Designing a nanobody against a Myxococcia response regulator

The target is a response regulator from Myxococcia, or possibly one domain of it: MPTTSDSSCSVLVVEDAVSAGSTLARLLREDGYEVEVVLDGEAAMHRLARAPTPDVLVTDYRLPRADGLEVATFGRRLHPDLGVVMVTSYPEVIARIAPRADVPTVMLSKPLIYAELTRVLEAMSARLLAPA

The starting nanobody, numbered sequentially along its chain, is: QVKLEESGGGSVQTGGSLRLTCAASGRTSIIRIVGWFRQAPGKEREFVSGITIRHGYTGYADSVKGRFTISRDNAKNTVDLQMNSLKPEDTAIYYCAAARRILRRPFTEDFDYWGQGTQVTVSS

Predicted structure:
């Protein structure tokens, strides 16, 4: 099997519903993303601490064992360039993530509309296409 | 398979404009990113501009930002590069390239399909 290139946009999905996470991962992989799925915030933080670092975190705000805000804050502290997509019914939570002008943080409302997710992910990837 | 064909190259004086078109054919539904690269004599191939196919987000090399504009027409399966305010240092063979994956960095080795190239020459 071909290995994933290190230039592929890699996405970490945090989703406690196994069926929903598997479906989202399949759709994103079909659209050209490298995707990993974890089931809770503790697993997400463990994964974010290991190389290779994901480019984007997609997380629900409400997760078992740790909330999505805690995961995003942890990930951003380790990797200031981490893109964050928070899926939530509570839009005010995005202000609690340490804002960075050059680092994308986007809130998407529930229910998640797949085309809105891919729009945000492409925008985050396109910012990285510019030479650093 | 995917085939890419560039057109619109040619010669122009400094300050002039050219429009390159990349026409894609075959299994175009698998393309996620189209990029333009260029190679001047004695230099390595370098990224110029790229566009995501589904939503149309764009990226540019610093050397062309503000002068070049990339756009796509999904109905025609084309991607255009409008090149304005051309300089002699823009002289190169320009290549269209397509990737099946969403890329965070436009490395040459990660593009799956390549056109044959079109010459752009900018004279003083």
């Amino acid at each position: 099997m071909p290995t994933t290139s290190d230039s592929s946009c890699s996405v970490l999905v945090v989703e406690d519903a196994v069926s929903a996470g598997s479906t989202l991962a399949r759709l994103l992989r079909e659209d050209g993303y490298e995707v990993e799925v974890v089931l809770d915030g503790e697993a997400a933080m463990h994964r974010l601490a290991r190389a290779p670092t994901p480019d984007v975190l997609v997380t629900d705000y409400r997760l078992p064992r740790a909330d999505g805000l805690e995961v995003a804050t942890f990930g951003r502290r380790l990797h200031p360039d981490l893109g964050v997509v928070m899926v939530t019914s509570y839009p005010e939570v995005i202000a609690r993530i340490a804002p960075r002008a050059d680092v994308p943080t986007v809130m998407l409302s529930k229910p998640l509309i797949y085309a809105e997710l891919t729009r945000v992910l492409e925008a985050m990837s396109a910012r990285l296409l510019a030479p650093a | 398979q995917v085939k890419l064909e560039e057109s619109g190259g040619g010669s122009v004086q400094t300050g002039g404009s050219l429009r390159l078109t990349c026409a894609a054919s075959g299994r175009t539904s698998i393309i996620r990113i189209v990029g333009w690269f260029r190679q001047a004599p004695g230099k390595e191939r370098e990224f110029v501009s790229g566009i995501t196919i589904r939503h149309g987000y764009t990226g540019y090399a610093d050397s062309v930002k503000g002068r070049f504009t990339i756009s796509r027409d999904n109905a025609k399966n084309t991607v255009d590069l409008q090149m304005n305010s051309l300089k002699p240092e823009d002289t190169a063979i320009y290549y269209c390239a397509a990737a099946r994956r969403i890329l965070r960095r436009p490395f040459t080795e990660d593009f799956d399909y390549w056109g044959q190239g079109t010459q752009v020459t900018v004279s003083s």

Every structure and binding outcome here is computed, and none has been measured.

1. What does R54K do in the binder's CDR2, where arginine forms a salt bridge with target D31? Predicted affinity is about unchanged, and the starting sequence remains the working design. Lysine keeps the bridge, so either positive side chain seems to serve.

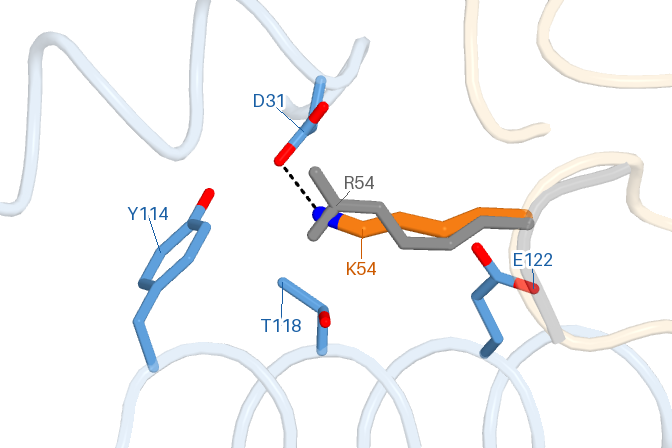
R54K is shown near target D31 and E122, with the old side chain gray, the new one orange and target residues blue. Here and below, any dashes link polar atoms that lie close in one sampled model; the description keeps to bonds found in a majority of the models.

2. How does R32K/R104V fare? In CDR1, R32 bridges to target D31 and hydrogen-bonds to the E30 backbone; in CDR3, R104 bridges to target D55, bonds to the backbones of D6 and S7, and touches L128. Predicted affinity rises, and this becomes the working design. K32 rests against D31, while V104 keeps the S7 backbone bond and packs against target C9, D55, S125 and L128. Compact nonpolar packing may outweigh the lost salt bridges, though neither substitution is isolated.

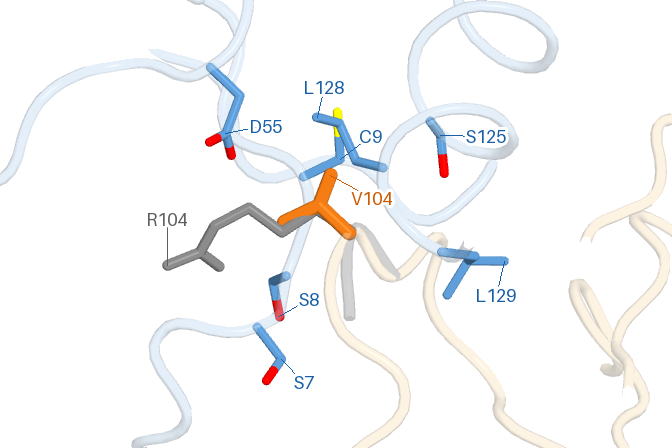
R104V is shown with target S7, C9, D55, S125 and L128.

3. What follows from K32G/L103F, given that K32 touches target D31, and L103 contacts target S7 and bonds through its backbone to S125? The pair is strongly disfavored by the calculation and is dropped. G32 has no lasting contact, and F103 reaches in among target Y33, V56, L121 and M124. The binder shifts, losing the backbone bonds from I102 to target C9 and from V104 to target S7. The ring may gain its packing at their expense, although the glycine could also contribute.

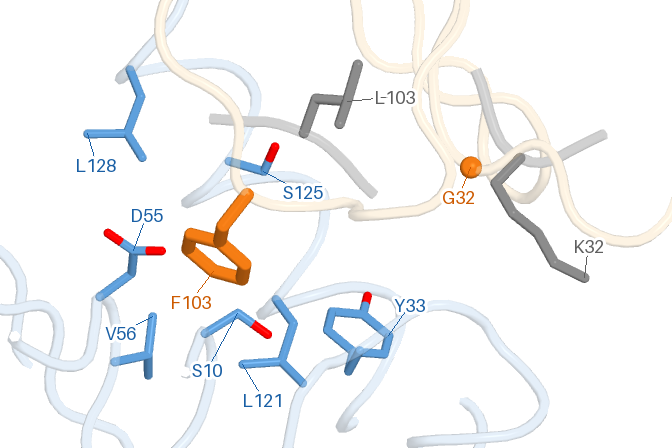
L103F and K32G are shown with target Y33, V56, L121 and S125.

4. What about T52V/R54K, where T52 hydrogen-bonds to target E122 and R54 pairs with target D31? Predicted affinity falls sharply, so the working design stands. K54 keeps its bridge, but V52 can only lean on E122, and binder H55 loses its bond to the target R119 backbone. Since R54K was neutral in round 1, the missing threonine hydroxyl is the likelier cause.

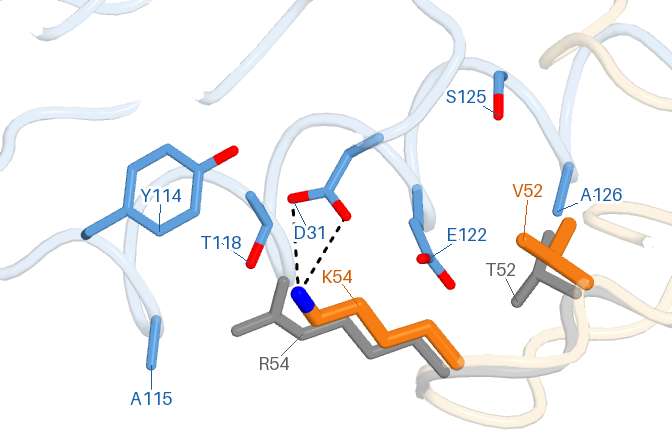
R54K and T52V are shown with target D31, T118 and E122.

5. How does the binder respond to R101N/P106L, when R101 hydrogen-bonds to target S8 and P106 lies against target L129? The predicted effect is strongly negative, and the pair is discarded. No reliable bound arrangement emerges, so there are no new contacts to read. Arginine's reach, proline's rigidity or both may help position CDR3.

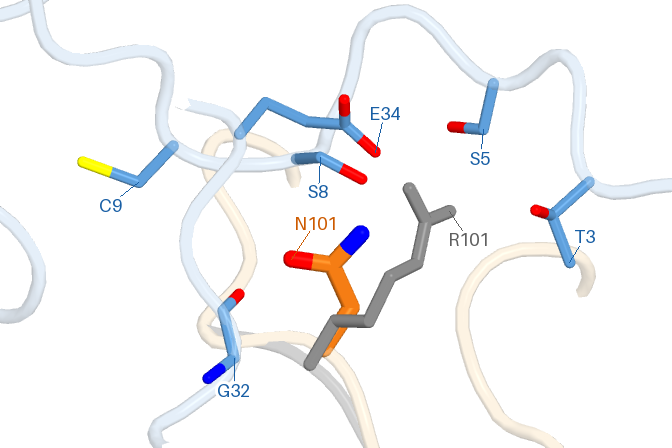
R101N, laid onto the earlier design's pose, is shown with target S8, G32 and E34.

6. Does one methyl group matter? I102V shortens a residue that packs against target C9, G32 and Y33 and makes backbone bonds to the first two. The variant underperforms in silico, and isoleucine stays. Valine retains all those partners, so the contacts do not explain the loss; it may simply fill the space less well.

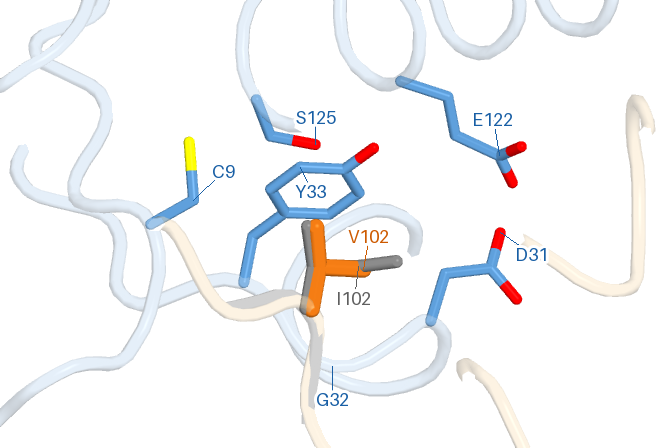
I102V is shown with target C9, G32 and Y33.

7. What happens with R101L/L103N, which replaces the arginine bonded to target S8 and the leucine beside target S7 and S125? The calculation heavily disfavors it, leaving the working design as it is. The binder cannot be placed with confidence. Losing a hydrogen-bonding side chain at 101 or a nonpolar one at 103 could be responsible.

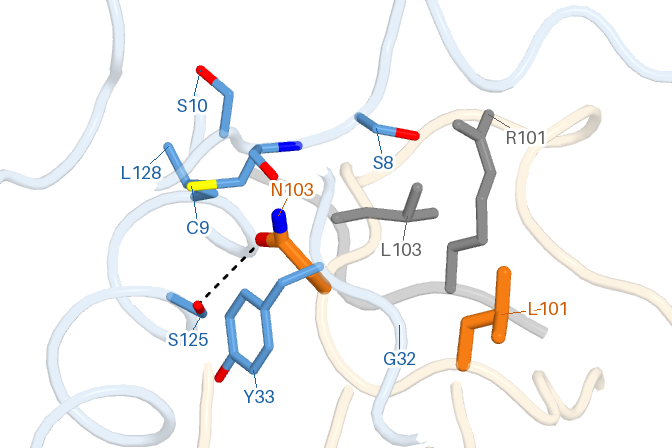
L103N and R101L are shown with target S8, C9, Y33 and S125.

8. Where does R54K/E109R lead, with R54 bridging to target D31 and E109, in CDR3, making no consistent contact? It outperforms the working design in silico and replaces it. K54 preserves its bridge, and R109 forms a new one with target D6. As R54K alone changed little, the gain probably comes from turning a negative charge positive near that aspartate.

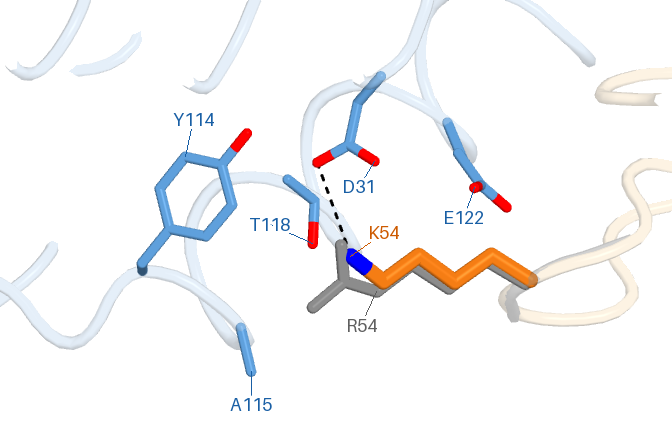
R54K is shown with target D31, Y114, T118 and E122.

9. What does K54N do to a position now paired with target D31? Predicted affinity falls, and lysine is retained. Asparagine only grazes target D31 and E122, and binder K32 loses a bond to the target E30 backbone that it makes in the working design. With arginine and lysine about equal here, positive charge and reach appear to be what count.

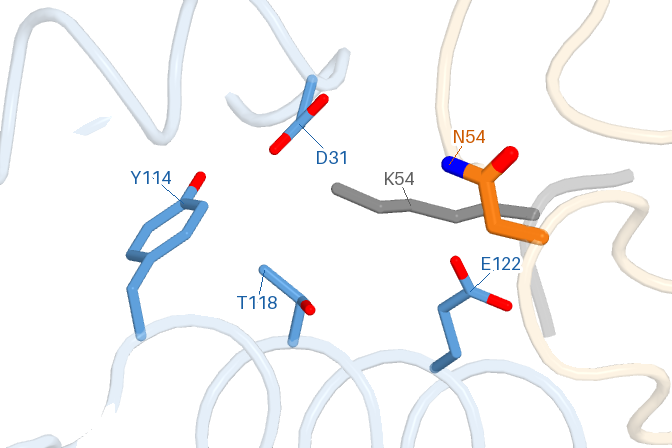
K54N is shown with target D31, T118 and E122.

10. How about R100G/R109L, where R100 just brushes target P2 and G32 and R109 bridges to target D6? The predicted effect is negative, and neither is kept. G100 still skims G32, but L109 has no stable partner. The lost bridge is a plausible cause, consistent with round 8, though glycine might also loosen the loop.

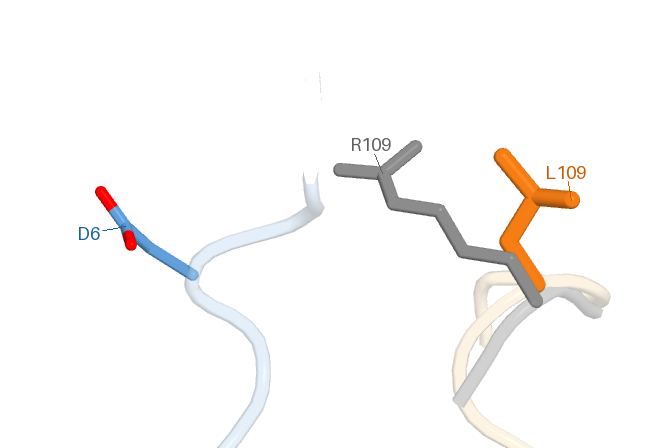
R109L is shown with target D6.

11. What comes of H55N, given that histidine packs along target T118, R119 and E122 and hydrogen-bonds to each? Predicted affinity holds roughly level, so H55 stays. Asparagine gives up T118 and the bond to the R119 backbone, but still packs against R119 and E122 and adds a side-chain bond to E122. One polar contact seems to compensate for others.

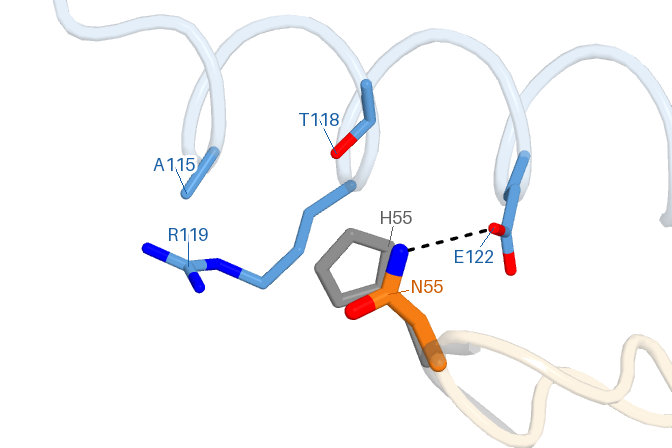
H55N is shown with target T118, R119 and E122.

12. Can a hydroxyl be removed in one place and a ring added in another? Y57F/L103Y alters Y57, which lies across target R119, E122 and A123, and L103, beside target S7. The variant underperforms badly in silico and is set aside. Its placement is too uncertain to reveal contacts. Bulk at 103 is a suspect, as in round 3, but Y57F cannot be cleared.

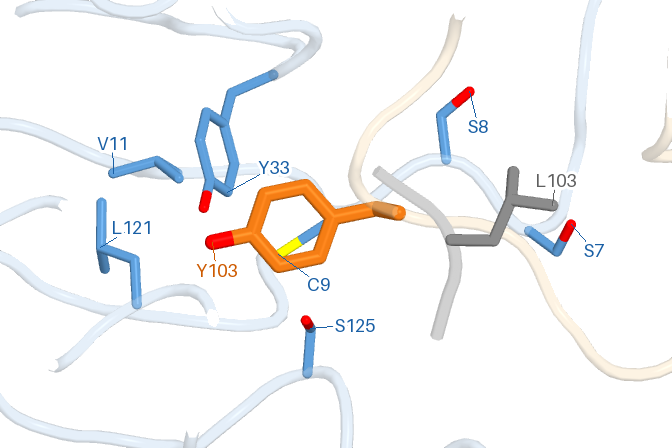
L103Y, laid onto the earlier design's pose, is shown with target S7, C9, Y33 and L121.

13. What is the effect of I33L, at a CDR1 residue with no regular target contact? It is favored by the calculation and joins the working design. L33 now packs against target L129. Leucine branches farther from the backbone than isoleucine, which probably lets it meet this nonpolar side chain on the helix.

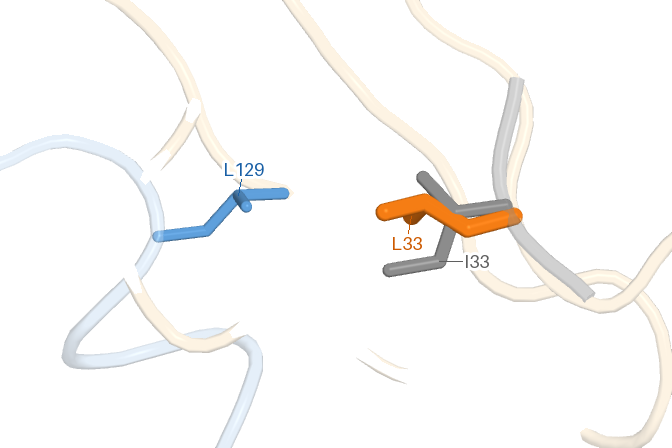
I33L is shown with target L129.

14. How does G59L/L103P turn out, when G59 in CDR2 hardly reaches target A126 and A130 and L103 rests on target S7? Predicted affinity drops steeply, and the pair is abandoned. L59 packs against target A126 and L129, but P103 makes only glancing contacts, and binder R101 loses its bond to target S8. Proline may distort CDR3, or the larger residue at 59 may crowd the interface.

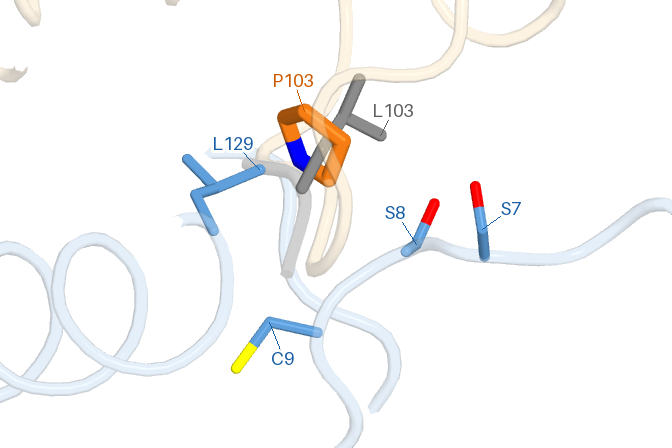
L103P is shown with target S7, S8, C9 and L129.

15. What does K32H/I102V bring, with K32 touching target D31 and bonding to the E30 backbone, and I102 nestled against target C9, G32 and Y33? The predicted effect is large and negative, so the working design is unchanged. H32 bonds to the D31 backbone instead, V102 stops packing against G32, and binder D110 sits near the like-charged target D6. I102V alone cost less in round 6, suggesting that the mostly uncharged histidine adds to the penalty.

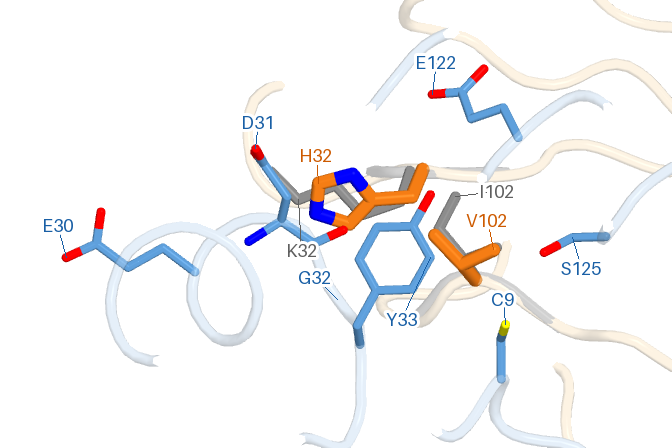
I102V and K32H are shown with target C9, E30, D31, G32 and Y33.

16. What changes with R105S, at a CDR3 arginine lying against target S7? The calculation disfavors it, and arginine remains. S105 makes a backbone hydrogen bond to S7 but no longer packs there. The long side chain, or its charge near target D6, may be worth more than that bond.

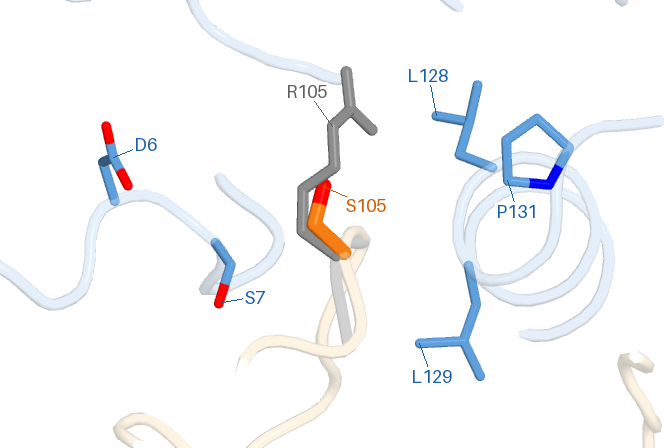
R105S is shown with target D6, S7 and L129.

17. How does L33F/P106I perform, when both existing residues pack against target L129? Predicted affinity falls, and neither is adopted. Both replacements still touch L129, so the contacts offer no explanation. A poorer fit for the ring and a looser loop without proline are both possible.

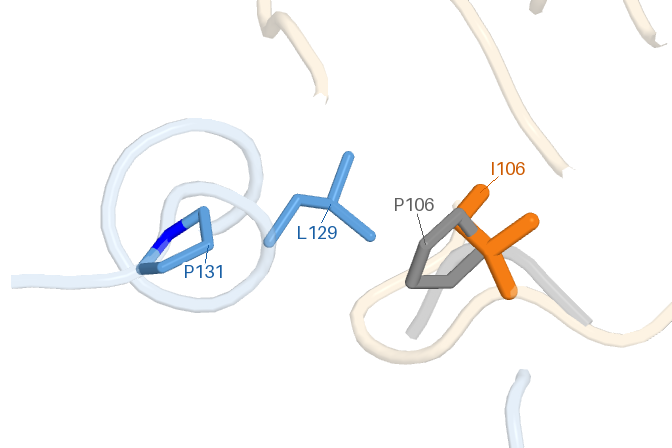
P106I is shown with target L129 and P131.

The best design comes from round 13 and carries R32K/I33L/R54K/R104V/E109R. Its interface is confidently modelled, and its predicted affinity is far above that of the start: QVKLEESGGGSVQTGGSLRLTCAASGRTSIIKLVGWFRQAPGKEREFVSGITIKHGYTGYADSVKGRFTISRDNAKNTVDLQMNSLKPEDTAIYYCAAARRILVRPFTRDFDYWGQGTQVTVSS

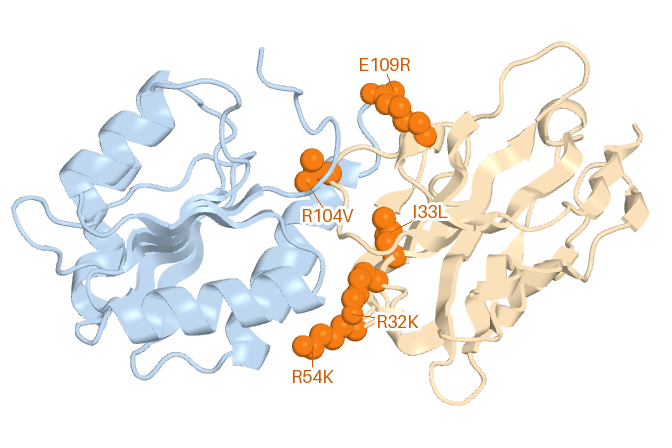
The final complex shows the target in pale blue and the binder in pale orange, with side chains that differ from the start as orange spheres.

What does this target want from a binder? The predictions favor a CDR3 whose backbone bonds to target S7, C9 and G32, with isoleucine at 102, compact valine at 104, and arginines at 101 and 105 beside target S8 and S7. Around target L129 they favor nonpolar packing from binder L33, P106 and framework F47.

Near target E30 and D31, the predictions favor lysine at binder position 32 and either lysine or arginine at 54. Along the target helix bearing T118, R119 and E122, they favor a hydroxyl at 52, histidine or asparagine at 55, and Y57 left in place. Arginine at 109 also appears useful, though its bridge to target D6 is not among the final model's contacts.

The calculations argue against shortening I102 or R105 and against removing the charge at 54. Replacing R101, L103 or P106 also looks risky: every such variant underperformed in silico, although each carried a second substitution.